# Side-chain swaps in a minibinder against a bacterial histidine kinase

The target was a bacterial histidine kinase, possibly a single domain of it.

Target sequence: MKEQPNLNYIKELAGDDIDFENRFIAIVKEEFPVEKDTYVGYIEQELPRAASEIVHKLKHKFNILSMEGAYKFAVTYEERLREGNTEMDMDFRKILETIETYLKTI

Starting minibinder: MSEREKIAEELRKLLEERAKQAKSKYEFPRLMQRAVEEVAKKYGVEPKELSDTLFEFYFEKYK

Predicted complex (target, then binder):
């Protein structure tokens, strides 16, 4: 299973309001890189509890981009990070890279 | 409270109620857009006049 980000969630939320859709996309494109960099920074500083707070924000971006599997993964990872466990970091970064690449195409 | 504020408040209440009723996350966008359309029809306004209220509700809900 190779889940890919898409705009179906945003489009359904917006209905036929293209300005709403574009506003949503712009916010995701603006916020995601900052949240990704913040997450990586907290992991490199060995601050898993702080990273958990950023994963909380990032999982909502996964939901907005129709990535239900990534969202569920992030819910679990958020809890593991609160316990100090960073074992899911490698797979989480793969999700972030998939989204980063996708956002450059839209 | 202005008429627009009353409409917006009614929409927010409806959005909150529908969010609690959703059985899965992919139901949320349809339920939210339908609530916008219902309130817009009730008060004779275009759905896009309610877009700011929906936008603010969504980000408040998913903080």
């Amino acid at each position: 299973m190779k889940e890919q980000p898409n705009l179906n969630y945003i489009k359904e939320l917006a209905g036929d309001d293209i300005d709403f859709e574009n506003r949503f996309i712009a916010i995701v494109k603006e916020e995601f890189p900052v949240e990704k960099d913040t997450y990586v920074g907290y992991i490199e500083q060995e601050l898993p509890r702080a990273a958990s707070e950023i994963v909380h924000k990032l999982k909502h971006k996964f939901n907005i981009l129709s990535m239900e599997g990534a969202y569920k993964f992030a819910v679990t990872y958020e809890e593991r990070l609160r316990e100090g466990n960073t074992e899911m970091d490698m797979d989480f970064r793969k999700i972030l890279e998939t989204i980063e690449t996708y956002l450059k195409t839209i | 409270m202005s008429e627009r504020e009353k409409i917006a408040e009614e929409l927010r209440k409806l959005l909150e109620e529908r969010a609690k009723q959703a059985k899965s996350k992919y139901e949320f966008p349809r339920l939210m857009q339908r609530a916008v359309e219902e309130v817009a029809k009730k008060y004779g306004v275009e759905p896009k006049e309610l877009s700011d209220t929906l936008f603010e509700f969504y980000f408040e809900k998913y903080k």

Every structure and every judgment of binding here was computed, not measured in an experiment.

## Helix 2 and the edges of the interface

Trial 1 combined P29->I and L54->D in the binder. P29, in helix 2, rested against target Y9, E12 and L13, while L54, in helix 3, touched target L13 and F20. The pair was predicted to be severely damaging, and the variant could not be placed reliably on the target. A carboxylate facing two hydrophobic residues was plausibly costly, but either swap could have been responsible.

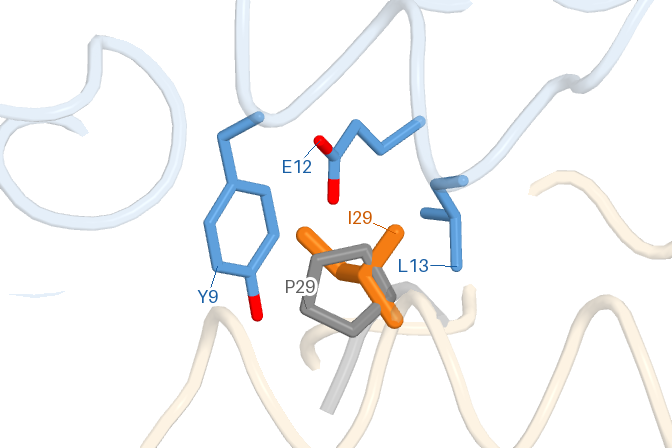
P29->I laid onto the earlier pose, with the old side chain gray, the new one orange, and target Y9, E12 and L13 blue. Each close-up shows one of several predicted models, with close polar atoms joined by dashes; the discussion ignores those that don't recur across predictions.

Trial 2 made P29->Q alone, replacing the same ring beside target Y9, E12 and L13. The variant was a poorer predicted binder than the start, and its position was uncertain. Compact, rigid proline may have fitted this surface better than a flexible polar chain.

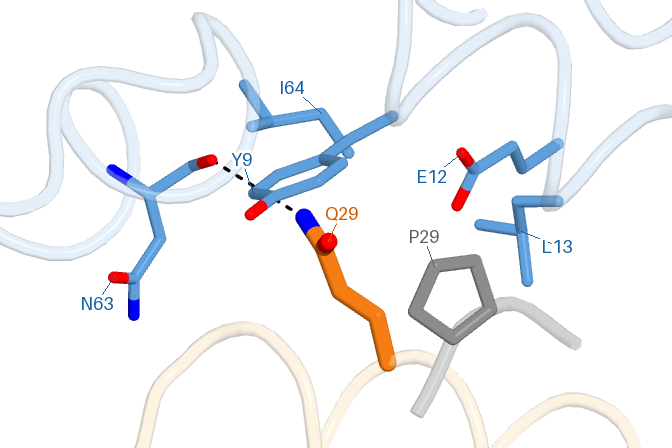
P29->Q with target Y9, E12, L13, N63 and I64.

In trial 3, Y26->H replaced a helix 2 tyrosine that only grazed target E12. The swap was predicted to be tolerated, leaving the start as the current lead. H26 lay against target E68 and hydrogen-bonded to it, but binder Y62 left target H60, and binder K63 approached the similarly charged target K61. These changes may have cancelled out.

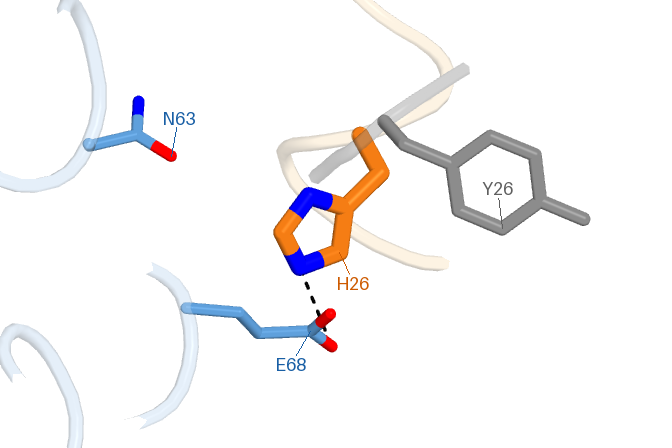
Y26->H with target N63 and E68.

Trial 4 paired S51->A with K63->Q. S51, in helix 3, hydrogen-bonded to target D17 and touched F20, while the terminal K63 reached target H56 through a backbone hydrogen bond. The variant came out behind in the prediction, without a dependable binding geometry. Losing the serine hydroxyl may have mattered, although neither swap was tested alone.

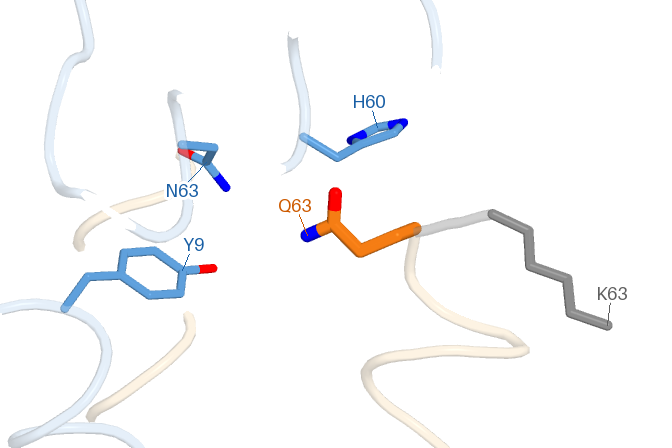
K63->Q laid onto the earlier pose, with target Y9, H60 and N63.

Trial 5 introduced Q33->R in helix 2, where glutamine sat against G15 in a target loop. This was predicted to be advantageous, and the variant became the current lead. R33 lay along target A14 and G15 and hydrogen-bonded to the backbone of L13 and A14. Carbonyls at the end of a helix often lack partners, which probably suited arginine's long reach and hydrogen-bond donors.

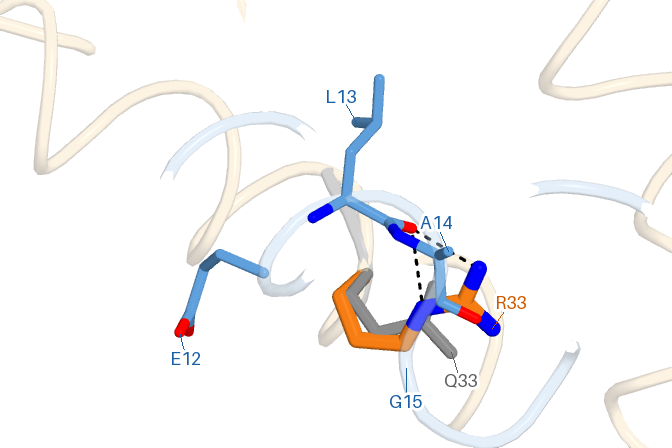
Q33->R with target E12, L13, A14 and G15.

## The hydrophobic center and the binder's tail

Trial 6 made L54->Q at the helix 3 leucine facing target F20. The variant fell far behind the current lead in the prediction. Q54 still touched F20 and added a hydrogen bond to the target L13 backbone, while binder S51 lost its bond to target D17. The new bond probably did not repay the cost of taking an amide out of water.

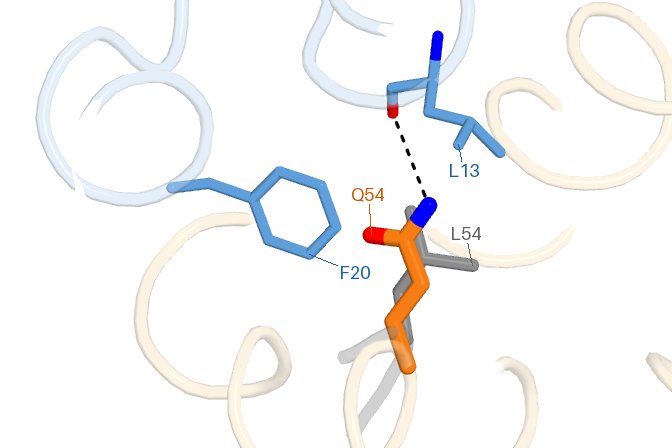
L54->Q with target L13 and F20.

In trial 7, K63->L replaced the terminal lysine, which had no consistent target partner in the current lead. The result was a better predicted binder, so L63 was carried forward with R33. The leucine only brushed target H60, and binder F59 lost contact with target F24, so the contacts did not explain the gain. Removing a positive charge near target K61 was one possible benefit.

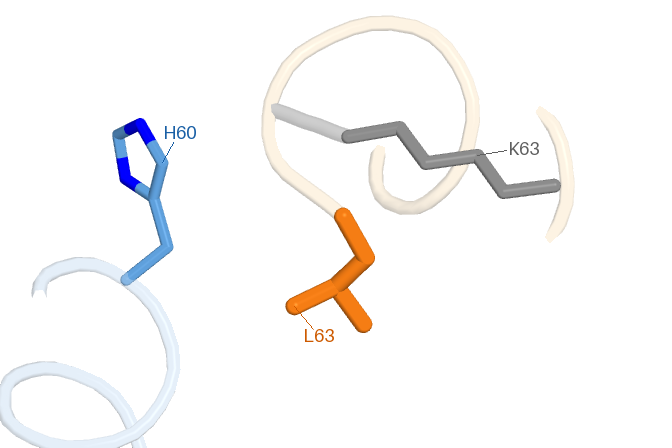
K63->L with target H60.

Trial 8 combined L54->R and Y58->L in helix 3. L54 touched target L13 and F20, while Y58 hydrogen-bonded to target Y9 and nestled among Y9, L13, F24 and I64. Together they were predicted to be highly damaging. R54 kept the F20 contact, bonded to the target L13 backbone and formed a salt bridge with D17. L58 met target L13, F20 and F24 but no longer Y9 or I64. Elsewhere, binder K25 gained polar contacts and R33 lost its bonds to the target backbone. A partly buried charge, the missing ring or both may have outweighed the additions.

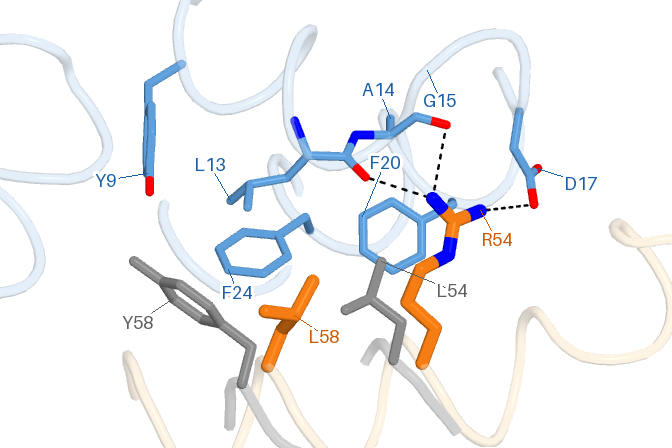
L54->R and Y58->L with target Y9, L13, D17, F20 and F24.

Trial 9, F55->W, enlarged a helix 3 ring lying across target F20, R23, F24 and I27. It came out level in the prediction and was not kept. W55 retained the same partners, while binder L63 gained target F24 and I64 and binder F59 lost target I27. The site apparently had room for a larger aromatic without rewarding it.

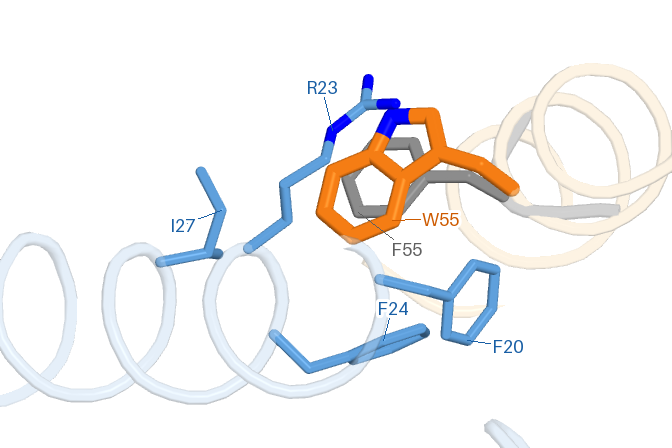
F55->W with target F20, R23, F24 and I27.

Trial 10 joined Y58->E with Y62->M. Y58 occupied the patch formed by target Y9, L13, F24 and I64, and Y62, a turn further along, leaned on target H60. This variant was a poorer predicted binder. E58 kept a hydrogen bond to Y9 and contact with L13 and F24, but lost I64, while M62 met target F24 and K61. Charge in a nonpolar patch was a plausible cause, though the methionine could have contributed.

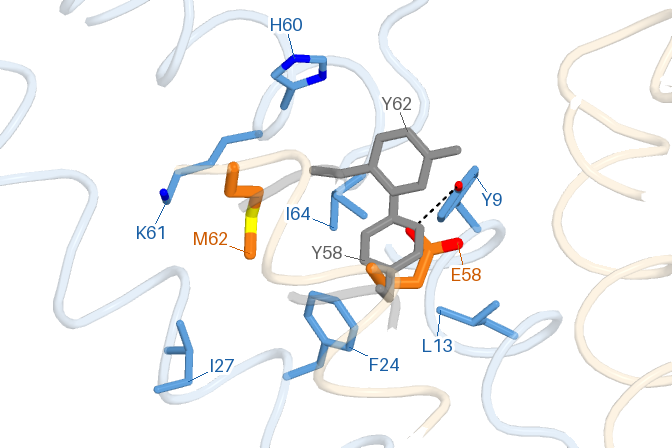
Y58->E and Y62->M with target Y9, L13, F24, H60, K61 and I64.

Trial 11 made F28->W and M32->W in helix 2, where F28 skimmed target Y9 and M32 rested on target L13. The pair was predicted to be damaging. Both tryptophans reproduced the old contacts, while binder Y58 lost its hydrogen bond to target Y9 and the backbone of binder K25 gained one. The added bulk may have disturbed neighboring residues without reaching new partners.

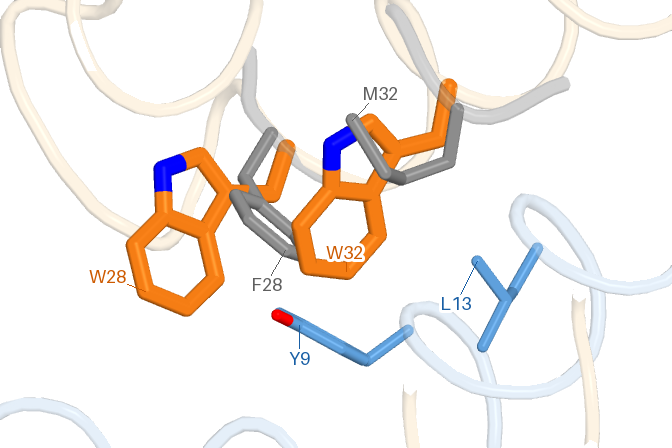
F28->W and M32->W with target Y9 and L13.

## The acidic patch at target D17 and D19

In trial 12, K48->Y replaced the helix 3 lysine lying against target D17. The variant was a much poorer predicted binder. Y48 made only glancing contact with target D17 and F20. A stiff, neutral ring probably matched this acidic edge less well than a flexible, positive chain.

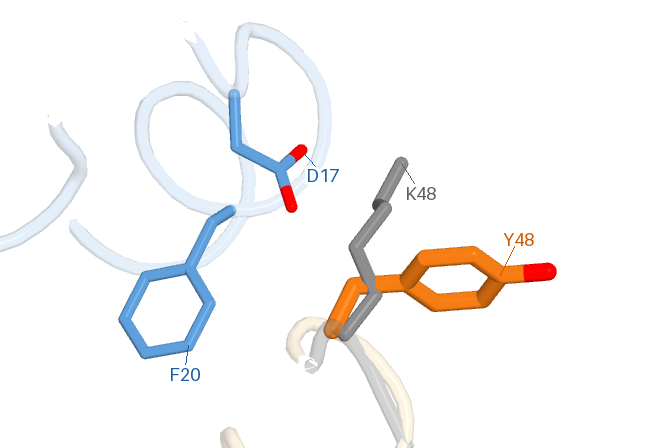
K48->Y with target D17 and F20, the old binder laid onto the new pose.

Trial 13 tried K48->L at the same contact with target D17. It came out behind in the prediction. The binder shifted, bringing L48 against target D19 and R23. Binder R33 gained a salt bridge to target D17, but S51 lost its bond there and F55 left target F20. The lysine's charge may have helped hold helix 3 in register.

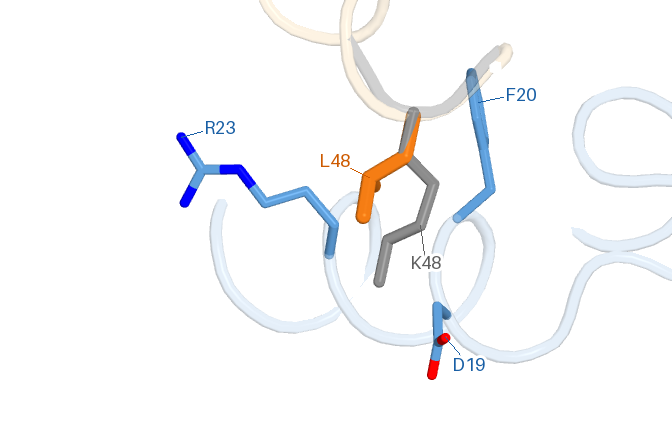
K48->L with target D19, F20 and R23, the old binder laid onto the new pose.

## The C-terminal end of helix 3

Trial 14 made Y62->R at the tyrosine touching target H60. The swap was predicted to be damaging. R62 formed salt bridges with target E31 and E35 but also sat near target K57 and K61, and binder R33 and S51 lost hydrogen bonds to target A14 and D17, respectively. Repulsion and these distant losses probably outweighed the new ion pairs.

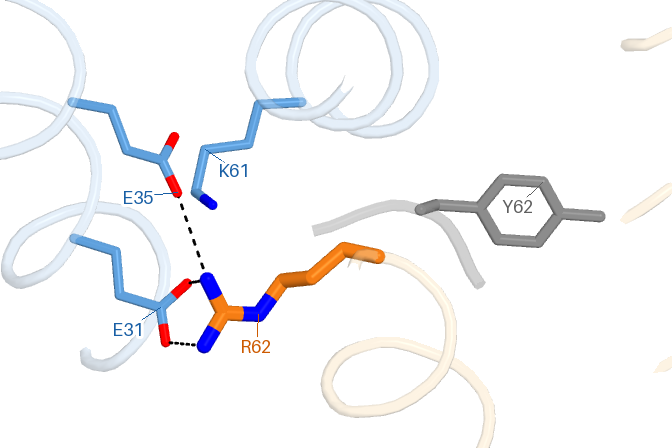
Y62->R with target E31, E35 and K61, the old binder laid onto the new pose.

Trial 15 combined K48->M, beside target D17, with F59->Y, against target I27. The pair was predicted to be tolerated, and the current lead stayed unchanged. M48 scarcely reached D17, whereas Y59 kept I27 and hydrogen-bonded to target E31. Binder L63 also settled against target F24 and H60. Either a gain at position 59 offset a loss at 48, or flexible methionine was an adequate stand-in for lysine.

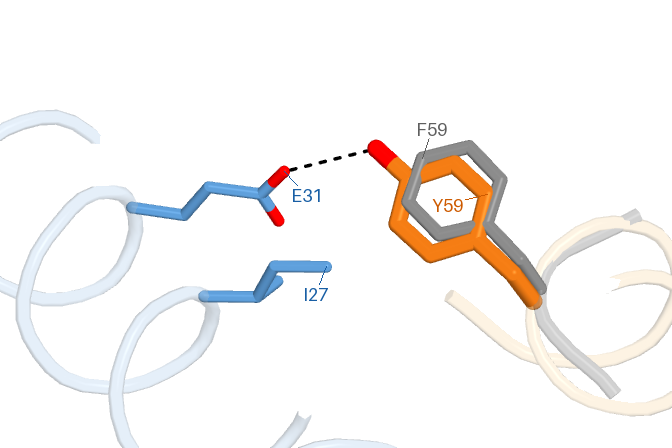
F59->Y with target I27 and E31.

Trial 16 paired R33->Q with Y62->L. R33 bonded to the backbone of target L13 and A14 and lay along A14 and G15, while Y62 touched target H60. The variant came out ahead in the prediction and became the current lead, carrying both swaps. Q33 kept only the L13 bond, and L62 tucked against target L13 and I64. Binder K25 gained hydrogen bonds to target Y9 and N63 and a salt bridge to E68, although binder M32, K48 and S51 each gave up a contact. Leucine plausibly extended the hydrophobic center, especially as arginine had been favored at position 33 in trial 5, but Y62->L was never tested alone.

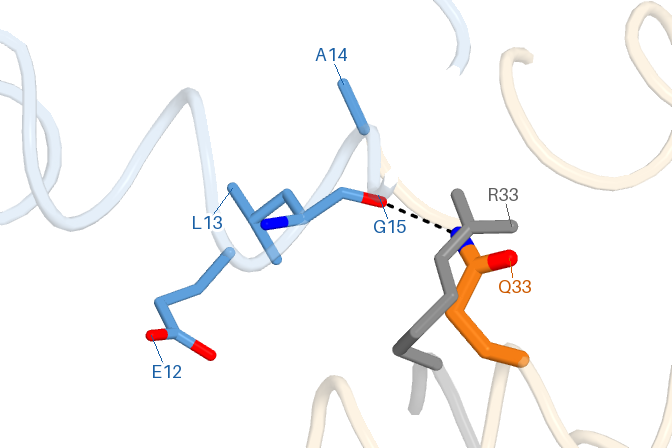
R33->Q with target E12, L13, A14 and G15.

## Around target F20 and L13

In trial 17, L54->I exchanged the leucine on target F20 for its isomer. The swap was predicted to be severely damaging. I54 still touched F20, but despite some new contacts elsewhere, binder K25 and K48 lost their salt bridges to target E68 and D17, and binder F28 left target L13. Isoleucine branches closer to the backbone, which may have altered how the helices sat on the target.

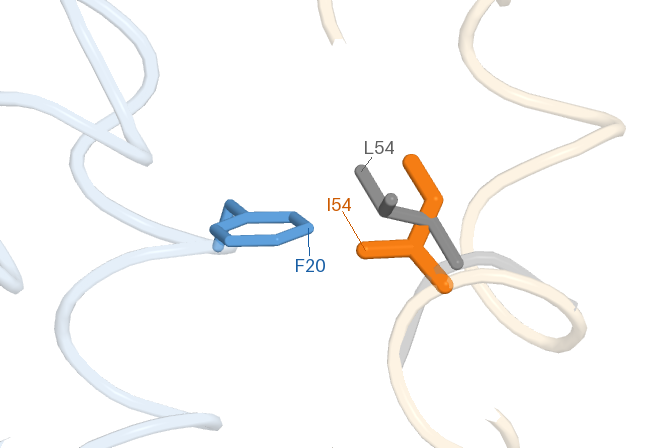
L54->I with target F20, the old binder laid onto the new pose.

Trial 18 made R30->M and Q33->M in helix 2. R30 lightly touched target E12, and Q33 hydrogen-bonded to the target L13 backbone. The variant came out far behind in the prediction, with no trustworthy placement to inspect. Removing hydrogen-bond donors and a positive charge from this polar rim could have been responsible, but the swaps could not be separated.

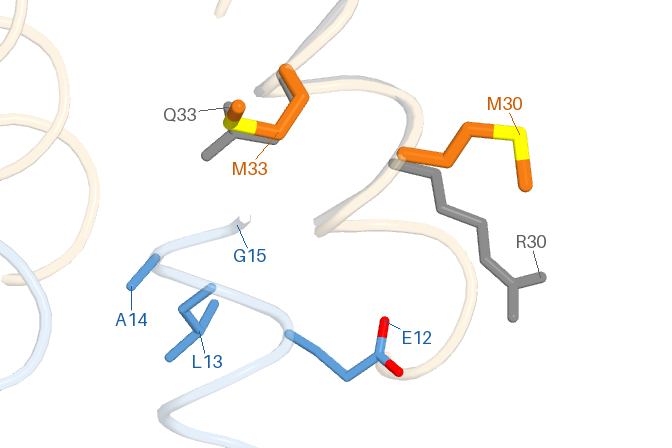
R30->M and Q33->M laid onto the earlier pose, with target E12, L13, A14 and G15.

## The interface as a whole

The best design came from trial 16 and was a far better predicted binder than the start. Because position 33 had returned to glutamine, it differed only by Y62->L and K63->L, and its interface was modelled with confidence.

Final minibinder: MSEREKIAEELRKLLEERAKQAKSKYEFPRLMQRAVEEVAKKYGVEPKELSDTLFEFYFEKLL

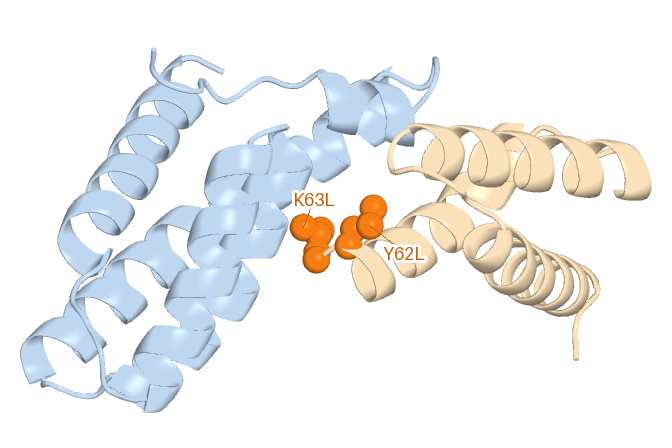
The final complex, with the target pale blue, the binder pale orange and the side chains that differ from the start as orange spheres.

The predictions favored a hydrophobic face on binder helix 3, covering target L13, F20, F24, I27 and I64. This meant leucine at binder position 54, phenylalanine or tryptophan at 55, tyrosine at 58, an aromatic at 59, and leucines at 62 and 63. On helix 2, they favored proline at 29 and a hydrogen-bond donor, glutamine or arginine, at 33. Salt bridges framed the modelled interface, joining binder K25 to target E68, binder K48 to target D17 and D19, and binder D52 to target R23.

The predictions argued most consistently against replacing binder L54, even with isoleucine. They also disfavored tyrosine or leucine at 48, arginine at 62, paired tryptophans at 28 and 32, and paired methionines at 30 and 33. Overall, they favored a closely fitting nonpolar center, with polar and charged side chains kept to the rim.